Fitting a minibinder to a Bacillota glutaredoxin

This site on a glutaredoxin from Bacillota poses a mixed chemical problem. Aromatic rings and a proline lie among charges of both signs and exposed loop backbone, so a binder has to cover nonpolar surface without stranding the polar groups beside it.

Target sequence: MEVIMYSNKRCPYCQRAIALLNEKNVKFDIIETSDNPEAFEEIKAKTGWKTVPQIFINGEFVGGFDDINALDKDGKLDIKLGIK

Starting minibinder, 93 residues: NNNNGGNSPDSEALFRRIVSLTRRAFASGDEKIVDELISRIAELAARGSISALERLNEMDLDELAAQYDNPDIDYIKSYIYYEARRYLRKLRQ

The two are predicted to dock like this:
Amino acid sequence: MEVIMYSNKRCPYCQRAIALLNEKNVKFDIIETSDNPEAFEEIKAKTGWKTVPQIFINGEFVGGFDDINALDKDGKLDIKLGIK
Amino acid sequence: NNNNGGNSPDSEALFRRIVSLTRRAFASGDEKIVDELISRIAELAARGSISALERLNEMDLDELAAQYDNPDIDYIKSYIYYEARRYLRKLRQ
């Protein structure tokens, strides 16, 4: 199970996404976009999204905070994270 | 006789203020300026200004930011686009 988030430290929605994943007690990796500008350009081109956070679970792009929050509300996030 | 389209004079004035605040935020990264900018976008949404939010979401912020050089530019661009998209999703439901 691999969870990767492209994030910016100042971004409130990134902070909210981190808090949600921490509540799930899952290990995840953060790529700080301010420290990794080439990686951010690559992921923007791949997903078509210009915003952070961008969240990947097992290589699948699942979206940003609003998207993982909706998945959680629907009872689907735990399944994607492999904890149910 | 107040026209409540996304392109009313009040919405246009507010949009121009948002663009001005965006330039100031790019120039300085000042958190108070960013806070006011985000508040003005929320005001645009509270007025139901779908057309102005669409313009904001489609604006080339890379081009607007090109003359500035500070580490907060990418964060500010992301925040603006995120807010515009979020409000458009709510208003179009």

Every structure and every effect on binding described here is computed, not measured.

The binder engages mainly through its fifth helix. Its Tyr75 and Tyr79 cover the target stretch from Arg10 to Tyr13, while its Asp72, together with Glu31 from helix 2, pairs with target Arg10. Further along, binder residues from Ser78 to Arg86 meet the target's Tyr13, Asp66 and the loop from Trp49 to Val52. Each trial alters the template, meaning the best design so far. Substitutions are always in the binder, and lie in helix 5 unless stated otherwise.

In trial 1, the binder bearing Tyr81Asp/Tyr82Phe/Arg85Val is predicted to underperform the template. Originally, Tyr81 rests against target Lys50, Tyr82 hydrogen bonds to target Asp66, and Arg85 lies on target Trp49 while bonding to Thr51. Phenylalanine lacks the hydroxyl, and the other replacements are shorter, so several contacts may suffer. The variant cannot be placed reliably on the target, leaving its own contacts unknown.

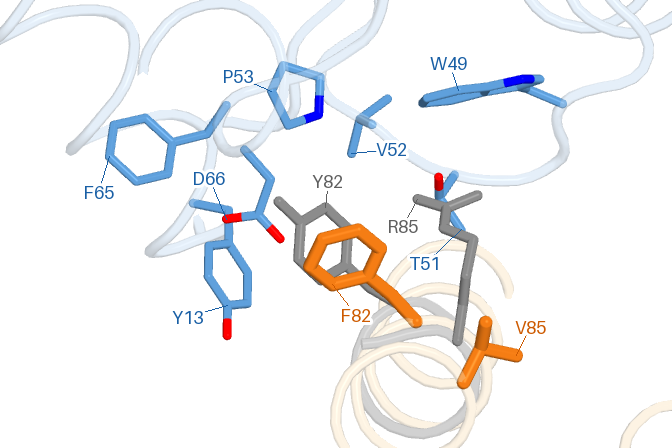
Tyr82Phe and Arg85Val near target Tyr13, Trp49 and Asp66, with old side chains gray, new ones orange and target residues blue. These views use one predicted model apiece and draw its polar contacts as dashes; the text counts only contacts that most of the models share.

Carrying Glu31Tyr/Tyr79Phe/Glu83His in trial 2, the binder forms a far weaker predicted interaction than the template. The substitutions remove helix 2's salt bridge to target Arg10 and alter both the ring on target Pro12 and Tyr13 and the carboxylate bonded to Tyr13. No dependable arrangement emerges to show which matters most.

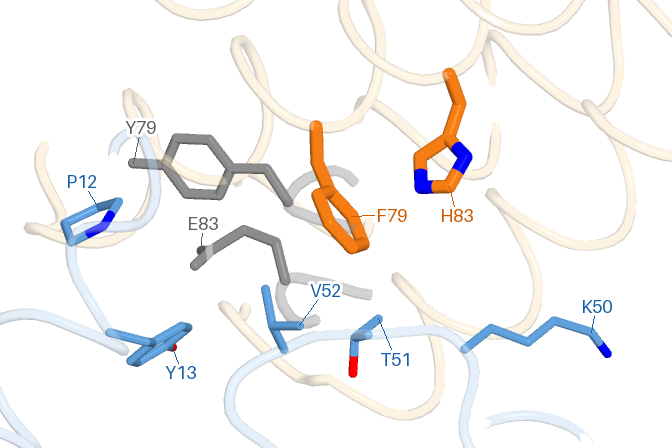
Tyr79Phe and Glu83His beside target Pro12 and Tyr13.

The Tyr81Phe/Glu83Gln/Arg85Leu variant of trial 3 is expected to be less able to bind. Phenylalanine could still lean on target Lys50, but glutamine removes the charge beside target Tyr13, and leucine cannot reproduce arginine's hydrogen bond to target Thr51. Weakened polar pairing is plausible, although the new geometry is uncertain.

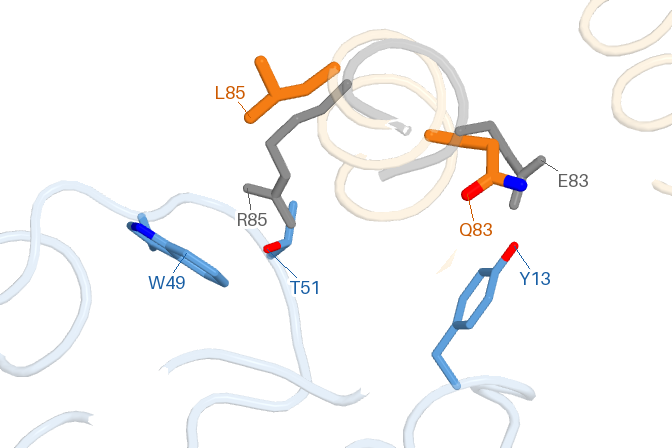
Arg85Leu and Glu83Gln overlaid on the template's pose, with target Tyr13, Trp49 and Thr51.

In trial 4, the computed effect of Tyr82Asn/Glu83His/Arg86His on affinity is detrimental. All three original residues touch target Tyr13, with Glu83 and Arg86 hydrogen bonding to it. Rebuilding that ring's surroundings all at once may be the trouble, but the complex is poorly defined and no single substitution can be blamed.

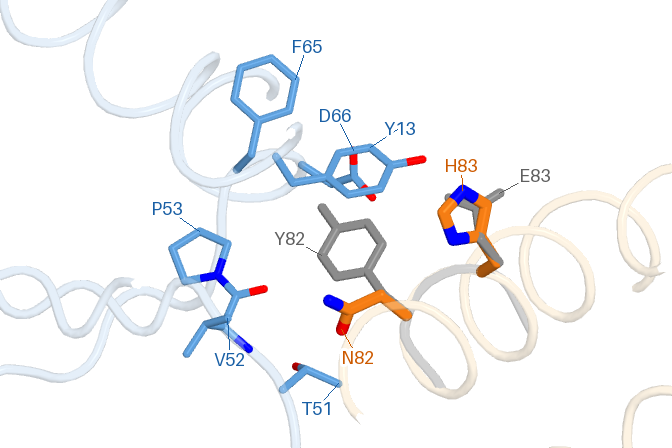
Tyr82Asn and Glu83His overlaid on the template's pose, near target Tyr13, Val52 and Asp66.

With Tyr82Asp/Arg86His, trial 5, binding is predicted to be compromised. The template's Tyr82 sits among target Tyr13, Thr51 and Asp66, and its Arg86 bonds to Tyr13. An aspartate at 82 might be repelled by Asp66, especially with the arginine's positive charge gone, though no trustworthy structure confirms this.

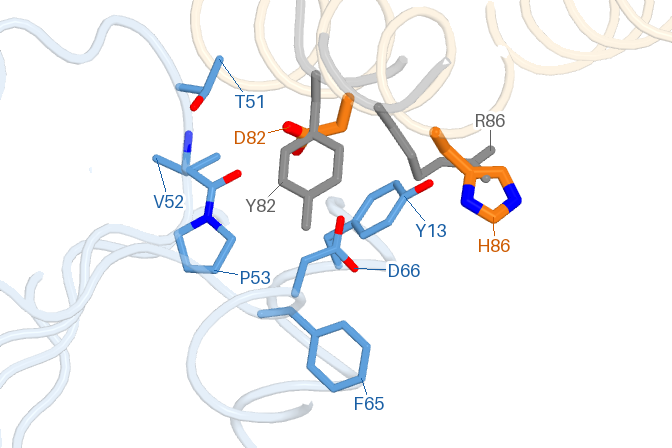
Tyr82Asp and Arg86His with target Tyr13, Thr51 and Asp66.

Following Ser78Asp/Tyr81Glu/Arg89Glu in trial 6, the target is expected to be bound far worse than by the template. Ser78 hydrogen bonds to the backbone of target Val52, Tyr81 meets target Lys50, and Arg89 only grazes target Trp49 and Asp67. Where the new carboxylates settle is unclear, but stripping water from a charge against the loop could be costly.

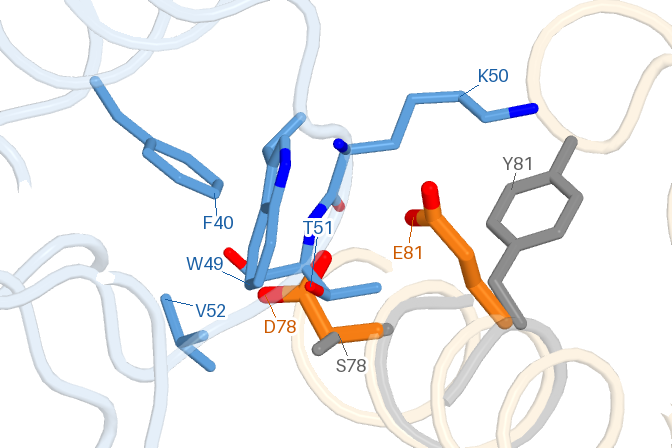
Ser78Asp and Tyr81Glu superimposed on the template's pose, by target Lys50, Thr51 and Val52.

In trial 7, the binder bearing Tyr81Trp/Arg85Trp/Arg89Asp falls short of the template in predicted binding. Bulky indoles may fit poorly where Tyr81 and Arg85 meet target Lys50, Trp49 and Thr51, and Asp89 would bring like charge near target Asp67. Both ideas rest on the old contacts, since the new ones are unresolved.

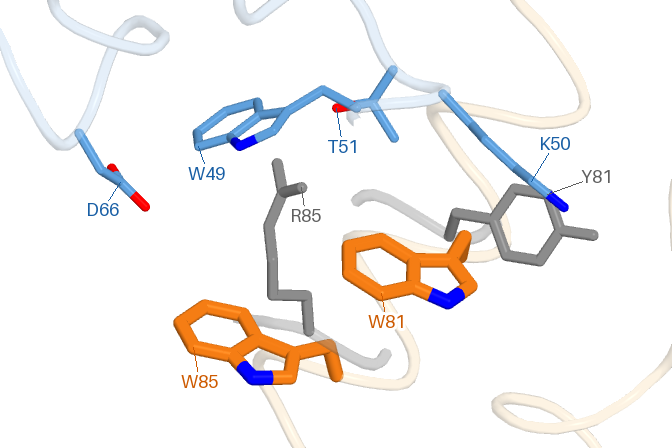
Tyr81Trp and Arg85Trp near target Trp49, Lys50 and Thr51.

Carrying Ser78Phe/Tyr79Phe/Tyr81Phe in trial 8, the binder makes a much weaker modelled interaction. The rings facing target Pro12, Tyr13 and Lys50 lose only their hydroxyls, whereas position 78 trades its hydrogen bond to target Val52 for a large ring. Crowding there is a reasonable guess, without a settled structure to check it.

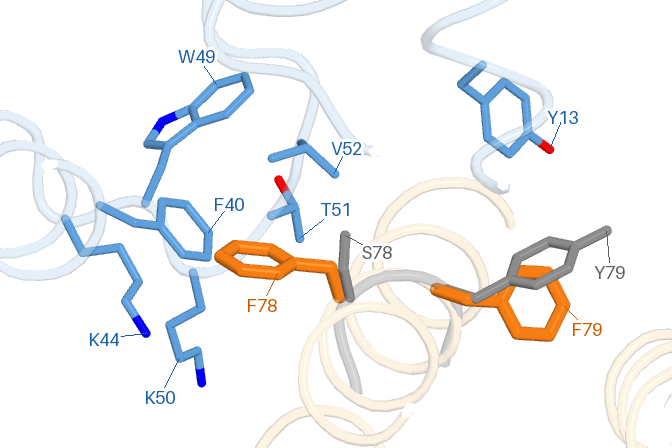
Ser78Phe and Tyr79Phe placed on the template's pose, with target Tyr13, Thr51 and Val52.

The Asn57Gly/Tyr81Arg variant of trial 9 is predicted to be far less able to bind. Asn57, in helix 3, only brushes target Lys50, but glycine can loosen a helix. Arginine at 81 replaces the ring against that lysine with a like charge. Either could contribute, and the variant's placement remains doubtful.

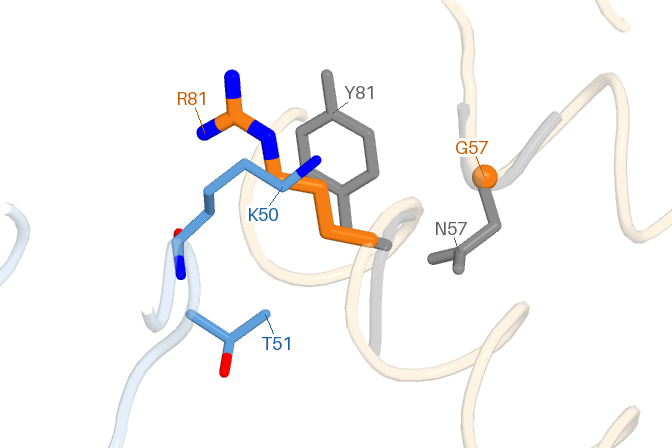
Tyr81Arg and Asn57Gly overlaid on the template's pose, beside target Lys50 and Thr51.

In trial 10, the expected effect of Ser78Gln/Tyr81Gln on affinity is strongly detrimental. Glutamine can hydrogen bond, but it may be too long to replace serine against target Val52, and it offers target Lys50 no flat ring. Its own contacts cannot be assigned.

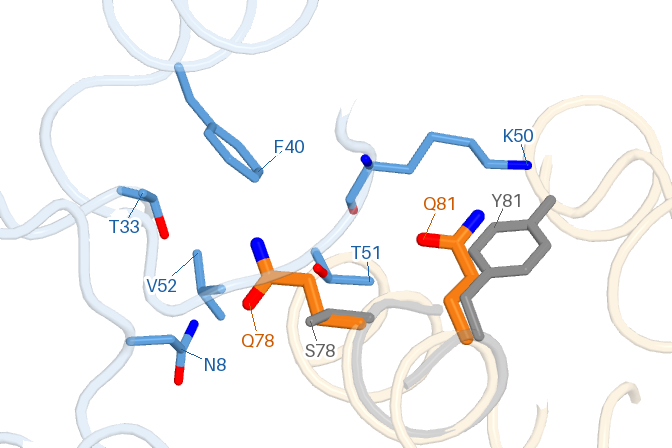
Ser78Gln and Tyr81Gln superimposed on the template's pose, near target Lys50, Thr51 and Val52.

With Tyr82His/Arg85Pro, trial 11, modelled binding is impaired. Histidine may not reach target Asp66 as tyrosine does. Proline gives up arginine's hold on target Trp49 and Thr51 and, lacking a backbone amide hydrogen, could distort the binding helix. No clear binding mode distinguishes these possibilities.

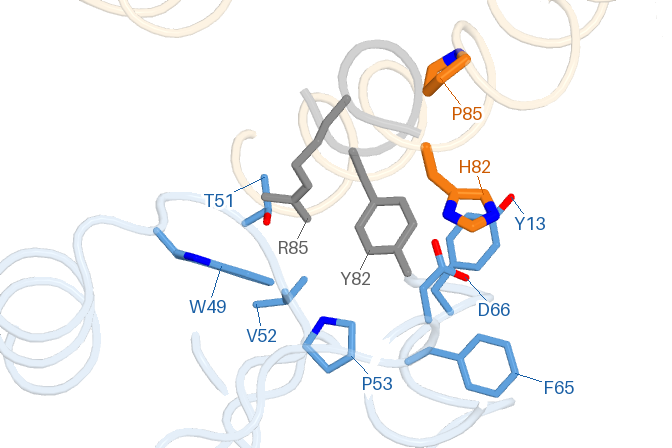
Tyr82His and Arg85Pro with target Tyr13, Trp49, Thr51 and Asp66.

Following Asp72Glu/Glu83Ala in trial 12, the target is predicted to be bound much less well. Position 72 keeps the charge that pairs with target Arg10 but grows longer, while alanine cannot supply Glu83's hydrogen bond to target Tyr13. The latter looks the more drastic chemical change, but it is not tested alone and the new contacts are uncertain.

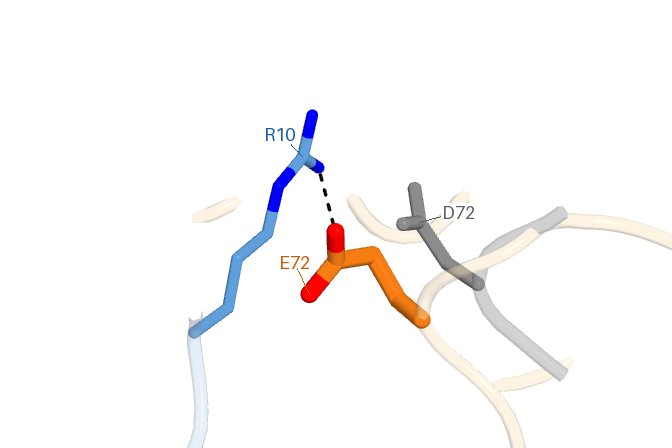
Asp72Glu beside target Arg10.

In trial 13, the binder bearing Ser78Thr/Arg89Gln is expected to underperform the template. Threonine retains a hydroxyl for target Val52, yet its extra methyl may crowd the loop. Glutamine removes a positive charge at the rim, near target Asp67. The modelling leaves both new side chains without assured partners.

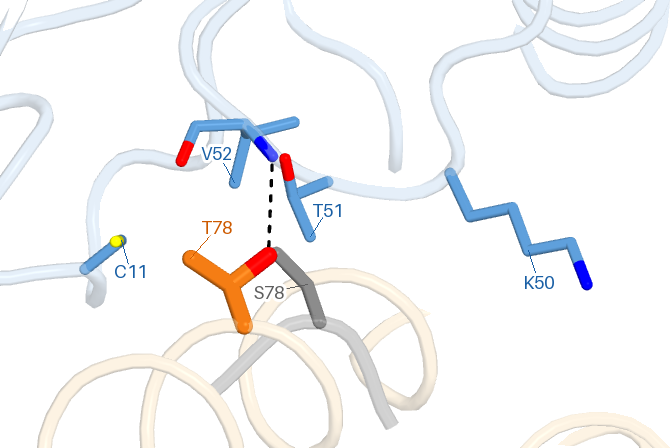
Ser78Thr near target Cys11, Thr51 and Val52.

Carrying Tyr75Met/Arg89Met in trial 14, the binder forms a weaker computed interaction. Tyr75 spreads across target Arg10 and Cys11, a surface that flexible methionine may cover less well, and Arg89's charge near target Asp67 is again lost. How this variant sits is undetermined.

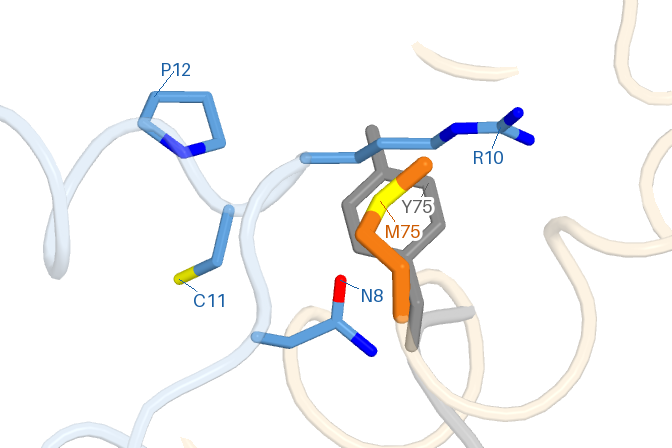
Tyr75Met with target Asn8, Arg10, Cys11 and Pro12.

The Tyr79Glu/Arg85Ala variant of trial 15 is predicted to be less able to bind. A charge replaces the ring on target Pro12 and Tyr13, and alanine is probably too short for target Trp49 and Thr51. Lost packing is a likely cause, though no firm pose supports it. The starting design remains the template.

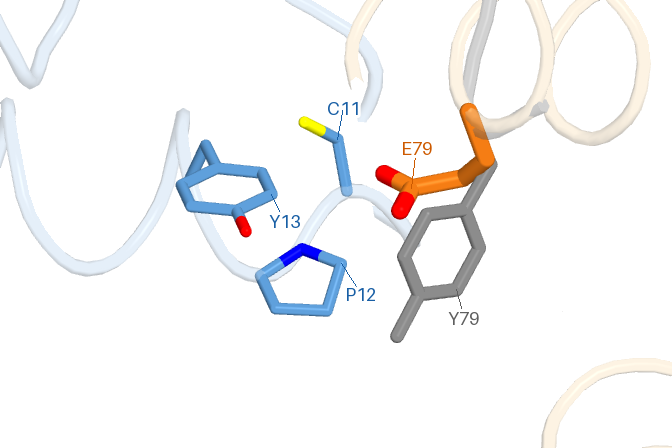
Tyr79Glu beside target Cys11, Pro12 and Tyr13.

In trial 16, the predicted effect of Asp72Ala/Arg86His on affinity is beneficial. Where Arg86 hydrogen bonds to target Tyr13, His86 bonds to target Asp66 instead. Ala72 hardly reaches target Arg10, and the salt bridges to that arginine from binder Asp72 and Glu31 both disappear. The histidine's new partnership may outweigh those losses, although neither substitution is isolated. Both pass into the new template.

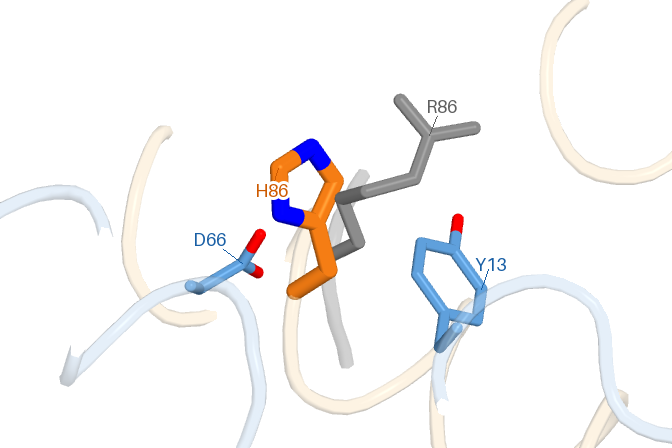
Arg86His with target Tyr13 and Asp66.

With Ala72Asp/Asp74Val/Tyr82Asn, trial 17, binding is predicted to be greatly improved over that template. Restored Asp72 pairs with target Arg10, and binder Glu31 regains its salt bridge too. Val74, like the aspartate before it, only skims target Asn8, so contacts do not explain any part it plays. Asn82 gives up tyrosine's contacts with target Thr51 and Asp66, stays against Tyr13 and hydrogen bonds to the Val52 backbone.

Nearby, binder Ser78 and Tyr81 now press against target Thr51, while Tyr81 leaves target Lys50 and binder Arg85 loses packing on Thr51 but keeps its hydrogen bond. The smaller residue at 82 may let the helix settle differently against the loop, but credit belongs to the substitutions together, and all are kept.

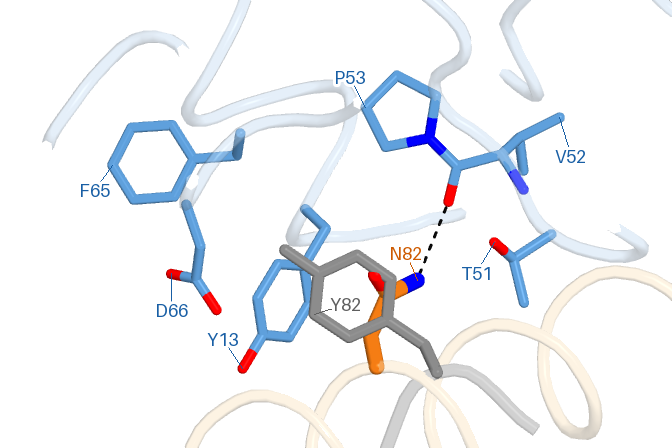
Tyr82Asn among target Tyr13, Thr51, Val52 and Asp66.

The best design overall is that of trial 17, which differs from the start by Asp74Val/Tyr82Asn/Arg86His. It is predicted to bind far better than the starting design, and its interface is modelled with confidence.

Final sequence: NNNNGGNSPDSEALFRRIVSLTRRAFASGDEKIVDELISRIAELAARGSISALERLNEMDLDELAAQYDNPDIVYIKSYIYNEARHYLRKLRQ

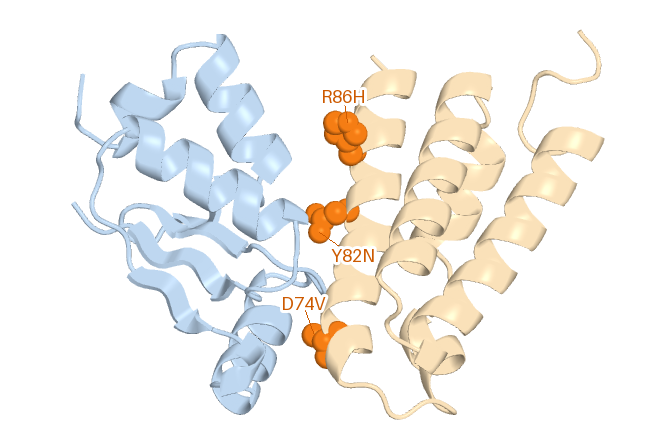
The whole final complex, target pale blue and binder pale orange, with side chains that differ from the start as orange spheres.

The predictions favor a helix that combines aromatic cover with closely fitted polar groups. Binder Tyr75 and Tyr79 cover target Arg10 through Tyr13, while binder Tyr81 and Arg85 hold the loop at Thr51 and Trp49. Small, neutral side chains, Ser78 and Asn82, hydrogen bond to the target's Val52 backbone. Binder Glu83 bonds to target Tyr13, and His86 to target Asp66. Complementary charges surround this core: binder Glu31 and Asp72 with target Arg10, Asp62 in helix 4 with target Lys50, and Arg89 with target Asp67.

The predictions disfavor combinations that enlarge Ser78, strip the rings from 75, 79 or 81, or replace Glu83, Arg85 or Arg89, though none of these changes is tested alone. Context also matters. Asn82 and His86 appear both in the best design and in the losing variant of trial 4, which differs from it only at 74 and 83. The pair is therefore favored in the company of Val74 and Glu83, with that glutamate still holding the target's Tyr13.